The target was a DUF427 domain-containing protein from Euryhalocaulis, possibly a single domain of the full protein.

Target sequence: MSKSAGDHPITIETEPRRVTVEAGGRTIIGANVVLVLKEAGYKPVFYFARDAAAMALLEKSDHVTHCPYKGDATHYHVRTPDGLIENAVWSYENPRDGVSEIKDHLAVYPSKLDMTEH

The binder was a nanobody (VHH), numbered here sequentially along its chain.

Starting sequence: QVQLQESGGGLEQPGGSLRLSCATSGVISSIYLVGWYRQAPGKQRELVATFFSDGDTFYADFVEGRFTISRDNAKNTVYLQMNGLRPEDTAVYYCHAFSFSDDDFTFQQYWGQGTQVTVSS

The target's site combined strand residues (Arg18, Thr20 and Arg26 to Ala31), loop residues (Asn32, Arg50 to Ala54, Arg79 and His118) and a helical stretch from Met55 to Leu57. At the start, the nanobody's CDR2 faced Arg26, Leu57 and Arg79, its CDR1 reached Thr27, and its CDR3 spread over the strands and nearby loops.

Every structure and outcome here came from computation, and none was measured at the bench. Each candidate was made from the best design so far, the incumbent, and compared with it.

## Candidate 1: F107N

F107N, in CDR3, was predicted to diminish binding. Phe107 had rested against the target's Thr27 and Ile29 while its backbone hydrogen-bonded to that of Gly30. With asparagine, the complex could not be modelled reliably. A small polar amide probably covered this partly nonpolar strand surface poorly.

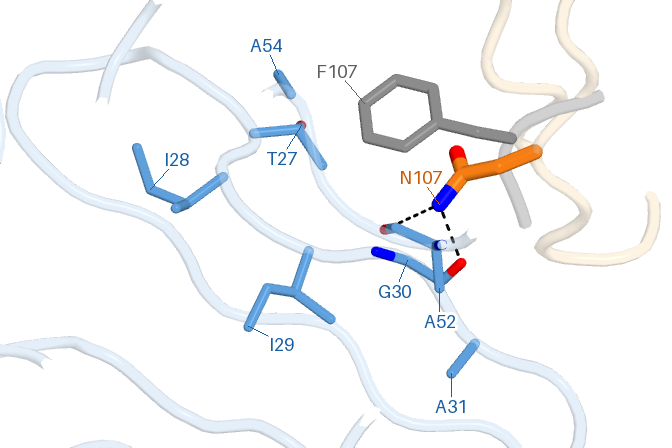
F107N beside the target's Thr27 to Ala31, with the old side chain gray, the new one orange and target residues blue. Each close-up shows one of several predicted models, with close polar atoms joined by dashes; some don't hold up in repeat predictions, and the text doesn't count them.

## Candidate 2: Y32F, T50R, F58W

Together, Y32F in CDR1 and T50R and F58W in CDR2 were predicted to diminish binding, and no dependable pose emerged. Tyr32 had hydrogen-bonded to the backbone of the target's Thr27, Thr50 had grazed Ala56, and Phe58 had leaned on Arg79. The edits removed a hydroxyl, added a positive charge and enlarged a ring, but their effects could not be separated.

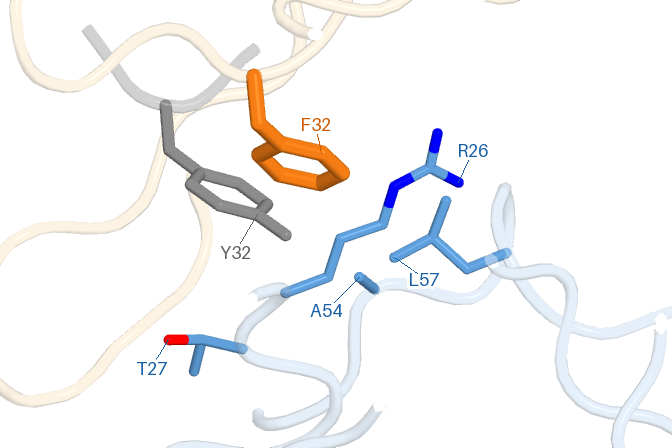
Y32F near the target's Arg26, Thr27, Ala54 and Leu57.

## Candidate 3: F105Y

The CDR3 edit F105Y left predicted binding about unchanged. Tyrosine kept phenylalanine's contacts with the target's Thr20 and His118 and also reached Arg18. The added hydroxyl seemed tolerated but brought no evident benefit, so the starting design remained the incumbent.

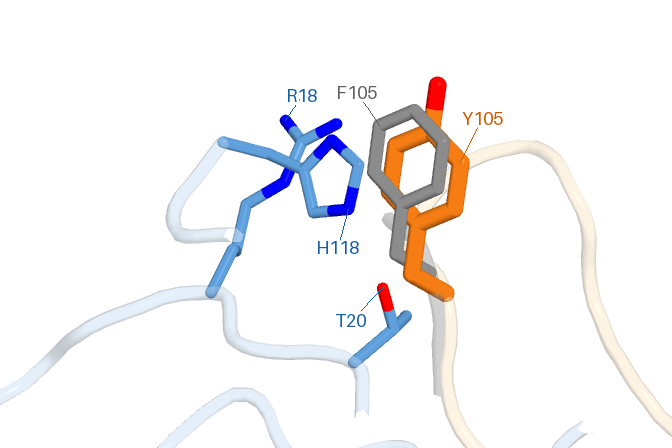
F105Y with the target's Arg18, Thr20 and His118.

## Candidate 4: Q109Y

Q109Y, also in CDR3, was predicted to boost binding and was carried forward. Gln109 had hydrogen-bonded to the backbone of the target's Asp51. Tyrosine bonded to the Gly30 backbone instead and lay against Asp51 and Ala52.

The pose moved as well. The binder's Asp56, Phe58 and Phe107 gained packing with the target's Arg26, Ala56 and Thr20, respectively, while Phe98 left Ala53 and Ala54, and Phe100 left Thr27. The gain may therefore have come from the new seating as much as from the ring.

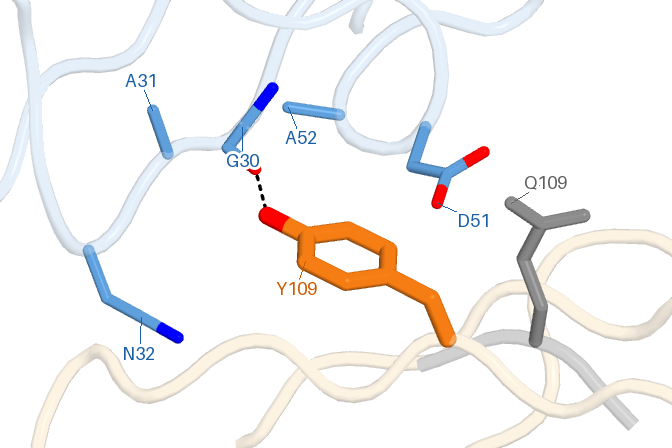
Q109Y among the target's Gly30, Ala31, Asn32, Asp51 and Ala52.

## Candidate 5: F58N

Predicted binding diminished with F58N, for which no trustworthy pose was found. In the incumbent, this CDR2 phenylalanine touched the target's Ala56 and Arg79. A flat ring can lie against both a methyl group and an arginine side chain, and asparagine presumably offered too little surface to replace it.

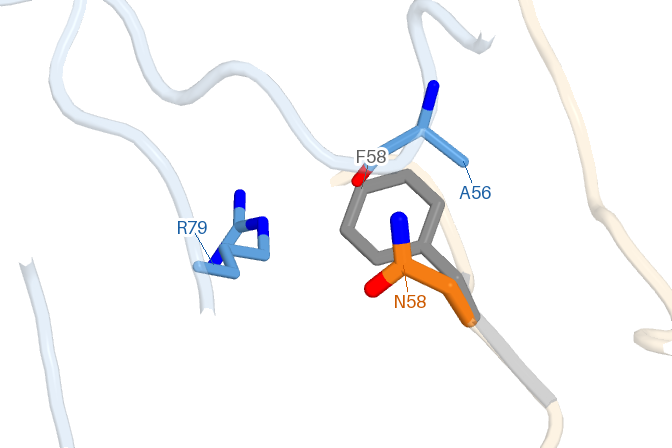
F58N, laid onto the earlier design's pose, near the target's Ala56 and Arg79.

## Candidate 6: F58L

F58L was predicted to diminish binding sharply. Leucine preserved the hydrophobic character of the side chain facing the target's Ala56 and Arg79, yet the model could not settle on a complex. Alongside the asparagine result, this suggested that the ring's size or flatness mattered.

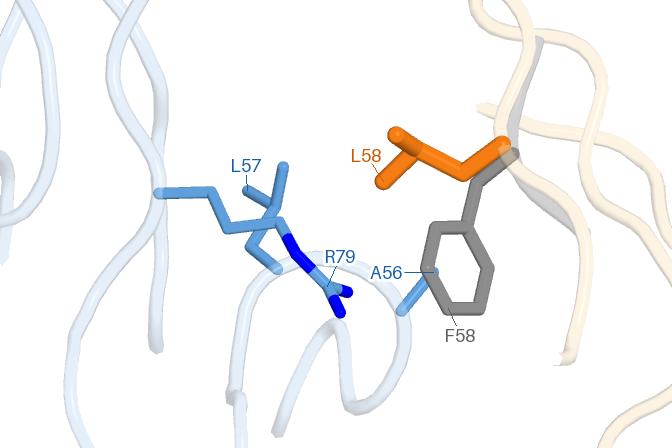
F58L beside the target's Ala56, Leu57 and Arg79.

## Candidate 7: F105L

A large boost in binding was predicted for F105L, which became the incumbent. Phe105 had by then been touching only the target's His118, whereas Leu105 made a backbone hydrogen bond to Arg18. Elsewhere, the binder's Phe98 regained the target's Ala53, and Asp56 lost its packing against Arg26. The smaller side chain may have let CDR3 settle differently, though these modest changes did not fully explain so large a gain.

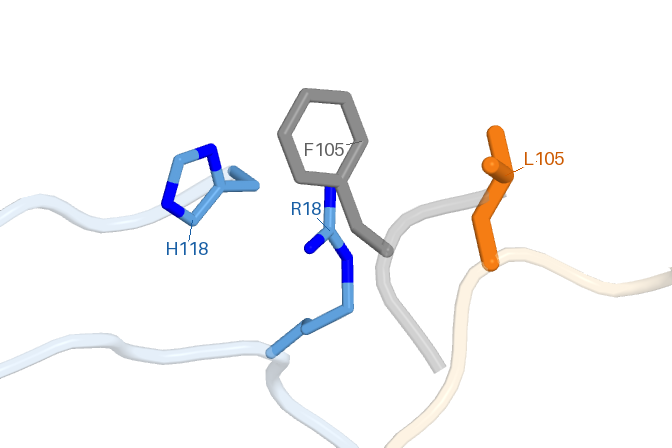
F105L with the target's Arg18 and His118.

## Candidate 8: F107L

F107L was predicted to diminish binding greatly and yielded no reliable pose. In this incumbent, Phe107 lay across the target's Thr20, Gly30, Ala31 and Asn32, with a backbone hydrogen bond to Asn32. Leucine was perhaps too small to span that patch with the rest of the binder unchanged.

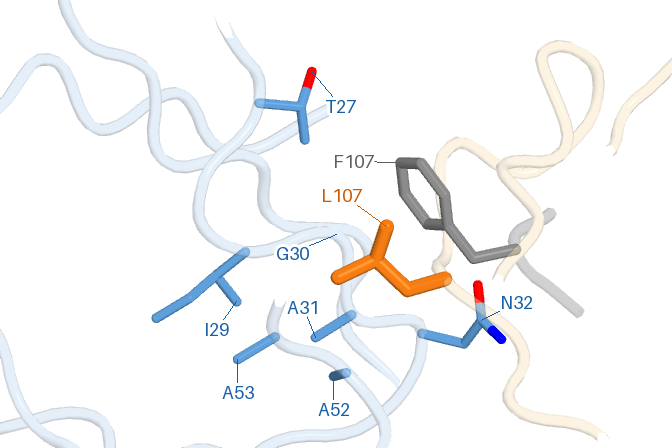
F107L, laid onto the earlier design's pose, near the target's Thr27, Ile29 to Asn32, Ala52 and Ala53.

## Candidate 9: Y109R

With Y109R, predicted binding diminished steeply and the binder's placement became uncertain. Tyr109 had hydrogen-bonded to the target's Gly30 backbone and covered Asp51 and Ala52. Arginine might have paired with Asp51, but its long, charged side chain apparently suited this spot poorly.

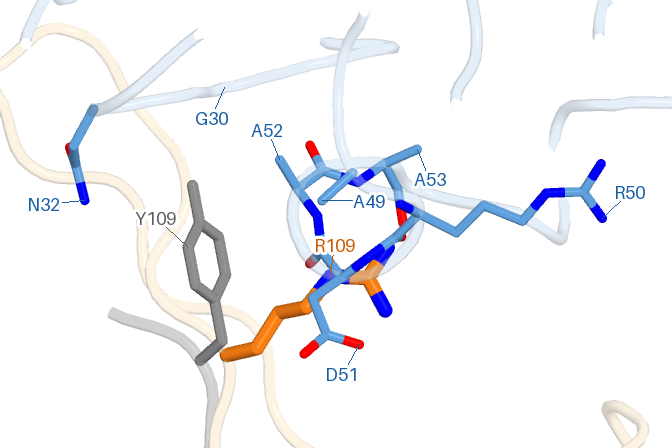
Y109R, laid onto the earlier design's pose, near the target's Gly30, Asn32 and Ala49 to Ala53.

## Candidate 10: F58L

F58L, now combined with Leu105, was again predicted to diminish binding sharply. Phe58 had still been resting on the target's Ala56 and Arg79, and leucine again gave no credible pose. The altered CDR3 did not seem to make this ring dispensable.

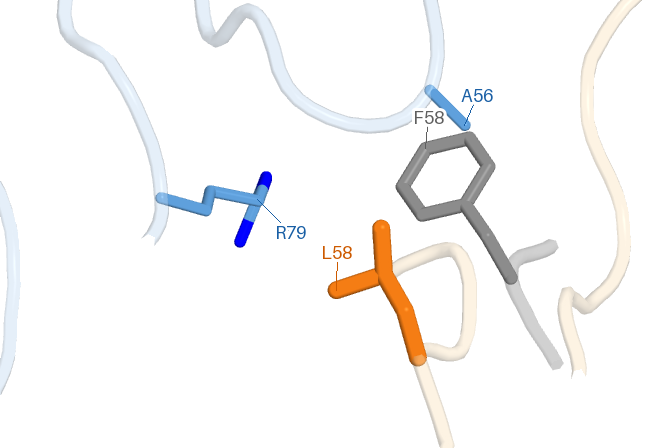
F58L facing the target's Ala56 and Arg79.

## Candidate 11: Y109N

Y109N was predicted to diminish binding by a wide margin. Asparagine hydrogen-bonded to the backbone of the target's Asp51, but gave up tyrosine's bond to Gly30 and its packing on Asp51 and Ala52.

As the pose shifted, the binder's Phe98 gained the target's Ala54, and Thr106 gained Gly30 and Ala31. However, Tyr32, Leu33 and Phe58 lost packing with Thr27, Ala54 and Ala56, respectively. The short amide may have reached the target only at the expense of CDR1 and CDR2.

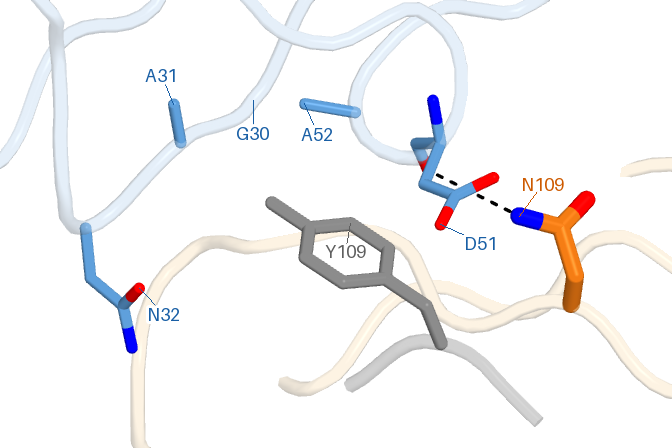
Y109N among the target's Gly30, Ala31, Asn32, Asp51 and Ala52.

## Candidate 12: D56Q

The CDR2 edit D56Q was predicted to diminish binding heavily. Asp56 had formed a salt bridge with the target's Arg26, and with glutamine no convincing complex was modelled. Glutamine can hydrogen-bond but is neutral and longer, so the lost charge pairing was the likeliest cause.

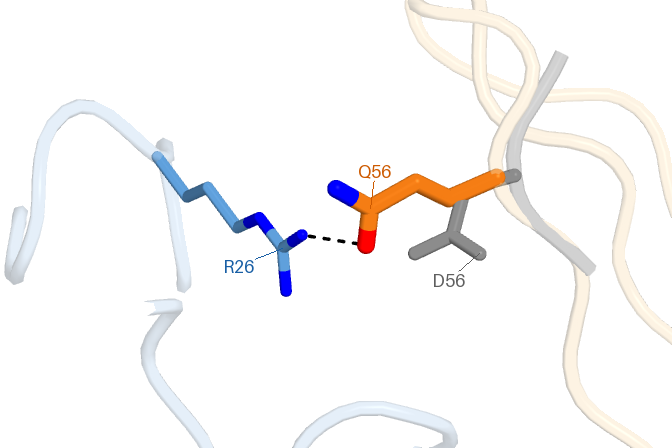
D56Q opposite the target's Arg26.

## Candidate 13: Y32K

For Y32K, the prediction was greatly diminished binding, without a dependable pose. Tyr32 had both lain against the target's Thr27 and hydrogen-bonded to its backbone. Lysine can donate hydrogen bonds, but it lacked the rigid ring and may have placed a positive charge too near the target's Arg26.

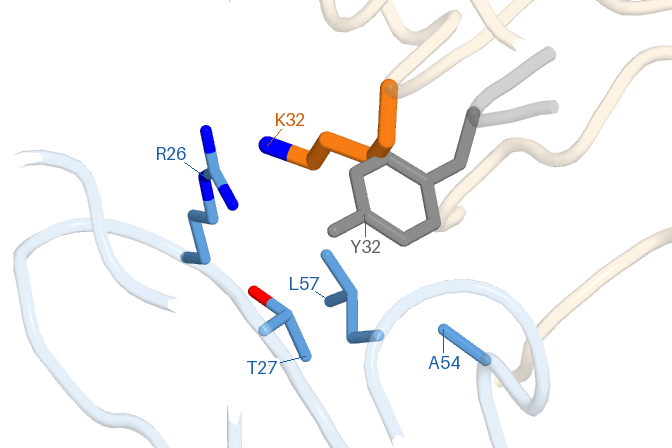
Y32K near the target's Arg26, Thr27, Ala54 and Leu57.

## Candidate 14: T106I

T106I, in CDR3, was predicted to diminish binding severely and left the pose unresolved. Thr106 had only brushed the target's Arg18 and Asn32, so its contacts did not explain the result. Isoleucine's extra bulk or missing hydroxyl might have disturbed the loop.

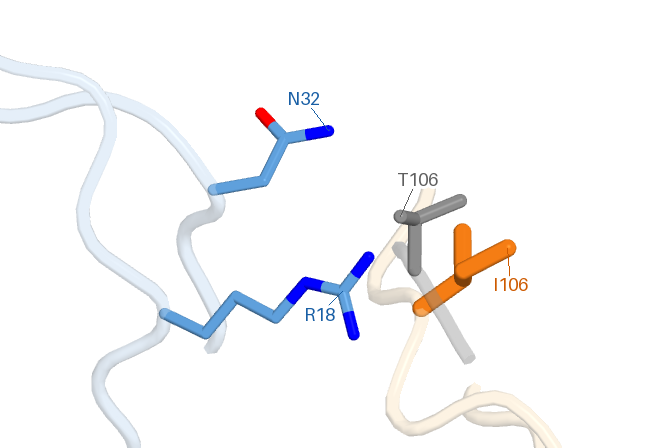
T106I with the target's Arg18 and Asn32.

## Candidate 15: Y32R

Binding was predicted to diminish sharply with Y32R. Arginine offered a flat group and hydrogen-bond donors in place of tyrosine's contacts with the target's Thr27, yet produced no reliable complex. As with lysine, either the missing aromatic ring or the added charge could have been responsible.

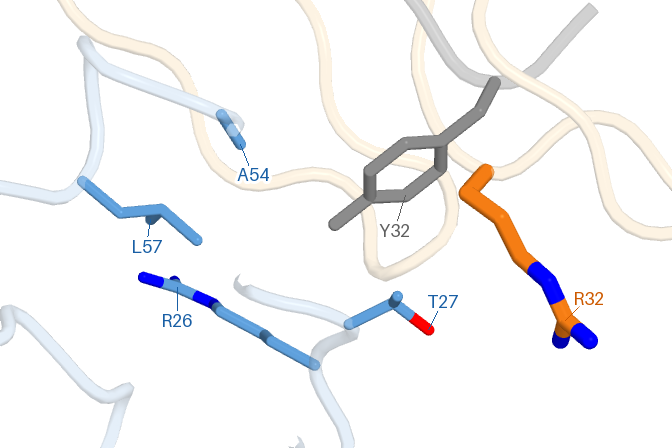
Y32R beside the target's Arg26, Thr27, Ala54 and Leu57.

## Candidate 16: F52L, F98L, F107L

F52L in CDR2, combined with F98L and F107L in CDR3, was predicted to boost binding, and all three edits were carried forward. The pose shifted. Leu52 kept the target's Leu57 and traded Ala56 for Arg26, while Leu98 touched Ala54 instead of Gly30, Ala52 and Ala53. Leu107 left Thr20, Ala31 and Asn32 to sit against Thr27, Ile29, Gly30 and Ala52 to Ala54, pairing backbones with Gly30.

The binder's Phe58, Phe100 and Leu105 picked up the target's Leu57, Thr27 and Arg18, respectively. Leu33 lost Ala54, Phe58 lost Ala56, and Tyr109 lost its bond to Gly30.

Since F107L alone had fared so poorly, its effect evidently depended on its partners. Leu107 took over surface that Phe98 had covered, suggesting that shrinking one side chain made room for the other, but no single edit could be credited.

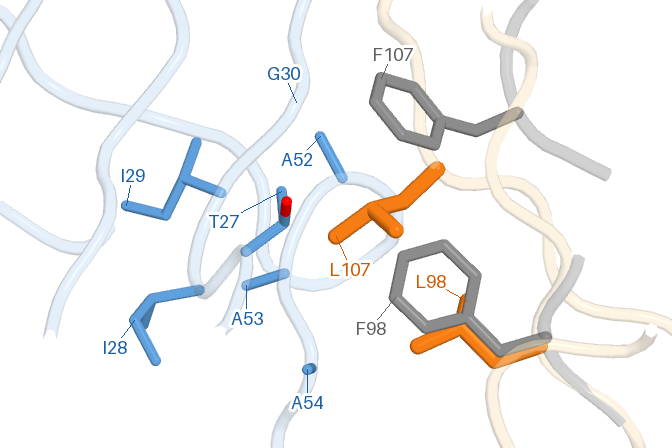
F107L and F98L, with the old binder laid onto the new pose, near the target's Thr27 to Gly30 and Ala52 to Ala54.

## Candidate 17: L105F

The reversion L105F made little difference to predicted binding, and the incumbent kept leucine. Phenylalanine retained the target's Thr20 and His118 but not Arg18. The binder's Phe100 gained the target's Thr20, while Thr106 lost Gly30. Leucine's earlier advantage thus seemed specific to the earlier pose.

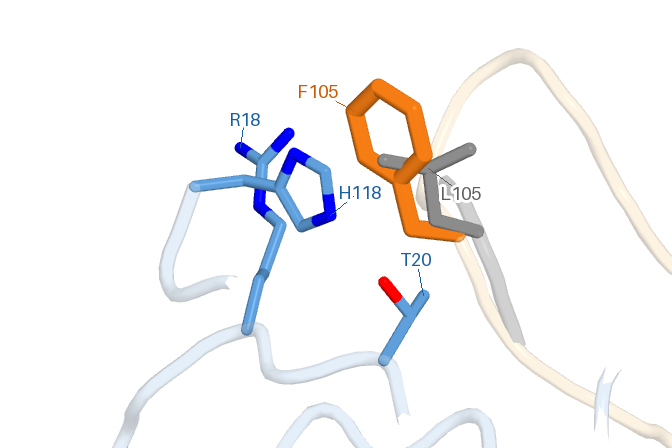
L105F with the target's Arg18, Thr20 and His118.

## Candidate 18: Y109Q

Y109Q restored the starting residue, was predicted to boost binding, and became the incumbent. Tyr109 had been touching the target's Asp51 and Ala53 and hydrogen-bonding to the backbone of Ala53 and Met55. Glutamine stayed against Asp51 and bonded to the backbone of Arg50, Asp51 and Ala53.

The binder's Asp103 also gained a salt bridge with the target's Arg18, and Leu33 regained Ala54. In exchange, Asp104 lost a backbone hydrogen bond to Arg18, Thr106 lost Gly30, and Leu107 lost Ala54. A flexible amide probably fitted this loop's backbone better than tyrosine once the binder had reseated.

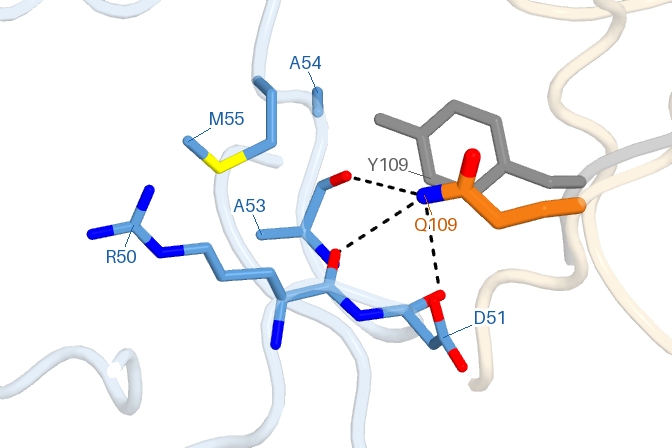
Y109Q among the target's Arg50, Asp51, Ala53, Ala54 and Met55.

## Candidate 19: L52M, F100L, L107T

The combination of L52M, F100L and L107T was predicted to diminish binding greatly. Met52 kept the target's Arg26 and Leu57, and Leu100 kept Thr27. Thr107 preserved the backbone pairing with Gly30 and the contact with Ala52, adding a hydrogen bond to the latter's backbone, but lost packing on Thr27, Ile29, Gly30 and Ala53.

The binder's Thr106 gained the target's Gly30 and Ala31, but Leu33 left Ala54, and both the Asp103 salt bridge and the Leu105 contact with Arg18 disappeared. Reduced nonpolar coverage at position 107 was a plausible cause, though it was not isolated.

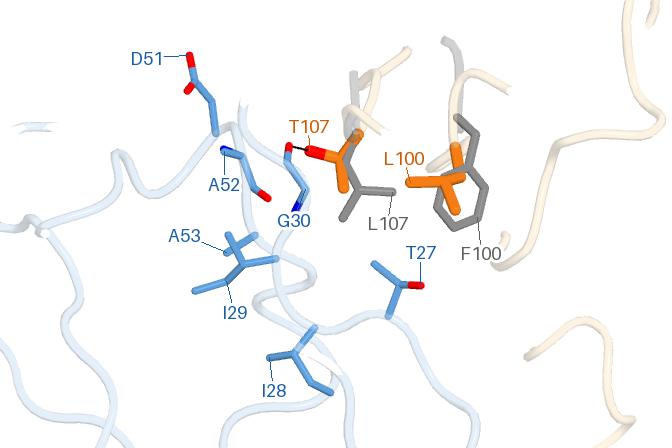
L107T and F100L near the target's Thr27 to Gly30 and Asp51 to Ala53.

## The best design

Candidate 18 was the best overall, with a confidently modelled interface and a large predicted boost in binding over the start. It carried F52L, F98L, F105L and F107L, with position 109 back at glutamine.

Final sequence: QVQLQESGGGLEQPGGSLRLSCATSGVISSIYLVGWYRQAPGKQRELVATFLSDGDTFYADFVEGRFTISRDNAKNTVYLQMNGLRPEDTAVYYCHALSFSDDDLTLQQYWGQGTQVTVSS

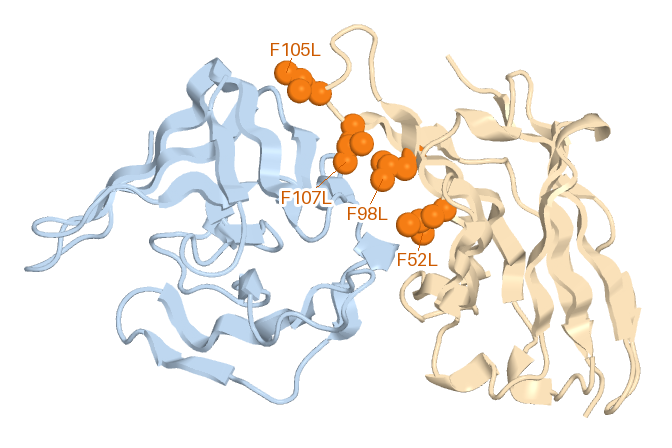
The whole final complex, with the target pale blue, the binder pale orange and side chains differing from the start as orange spheres.

## What the predictions favored

At the center, the predictions favored a hydrophobic side chain at binder position 107, covering the target's Thr27, Ile29, Ala52 and Ala53 while pairing backbones with Gly30. Leucine served there when accompanied by Leu52 and Leu98. Alone it fared poorly, as did asparagine.

Around that center, the favored binder kept Tyr32 against the target's Thr27 and Phe58 against Leu57 and Arg79. Its acidic residues met the target's arginines, Asp54 and Asp56 at Arg26 and Asp103 at Arg18, though only Asp56 was tested. Position 109 favored a neutral hydrogen-bonding side chain with enough reach: tyrosine in the earlier pose and glutamine in the final one. Position 105 accepted leucine or phenylalanine over the target's Thr20 and His118 in the later pose.

The predictions argued against lysine or arginine at binder position 32, asparagine or leucine at 58, glutamine at 56, isoleucine at 106, and arginine or asparagine at 109. Several preferences changed with the pose, so each was best judged together with its neighbors.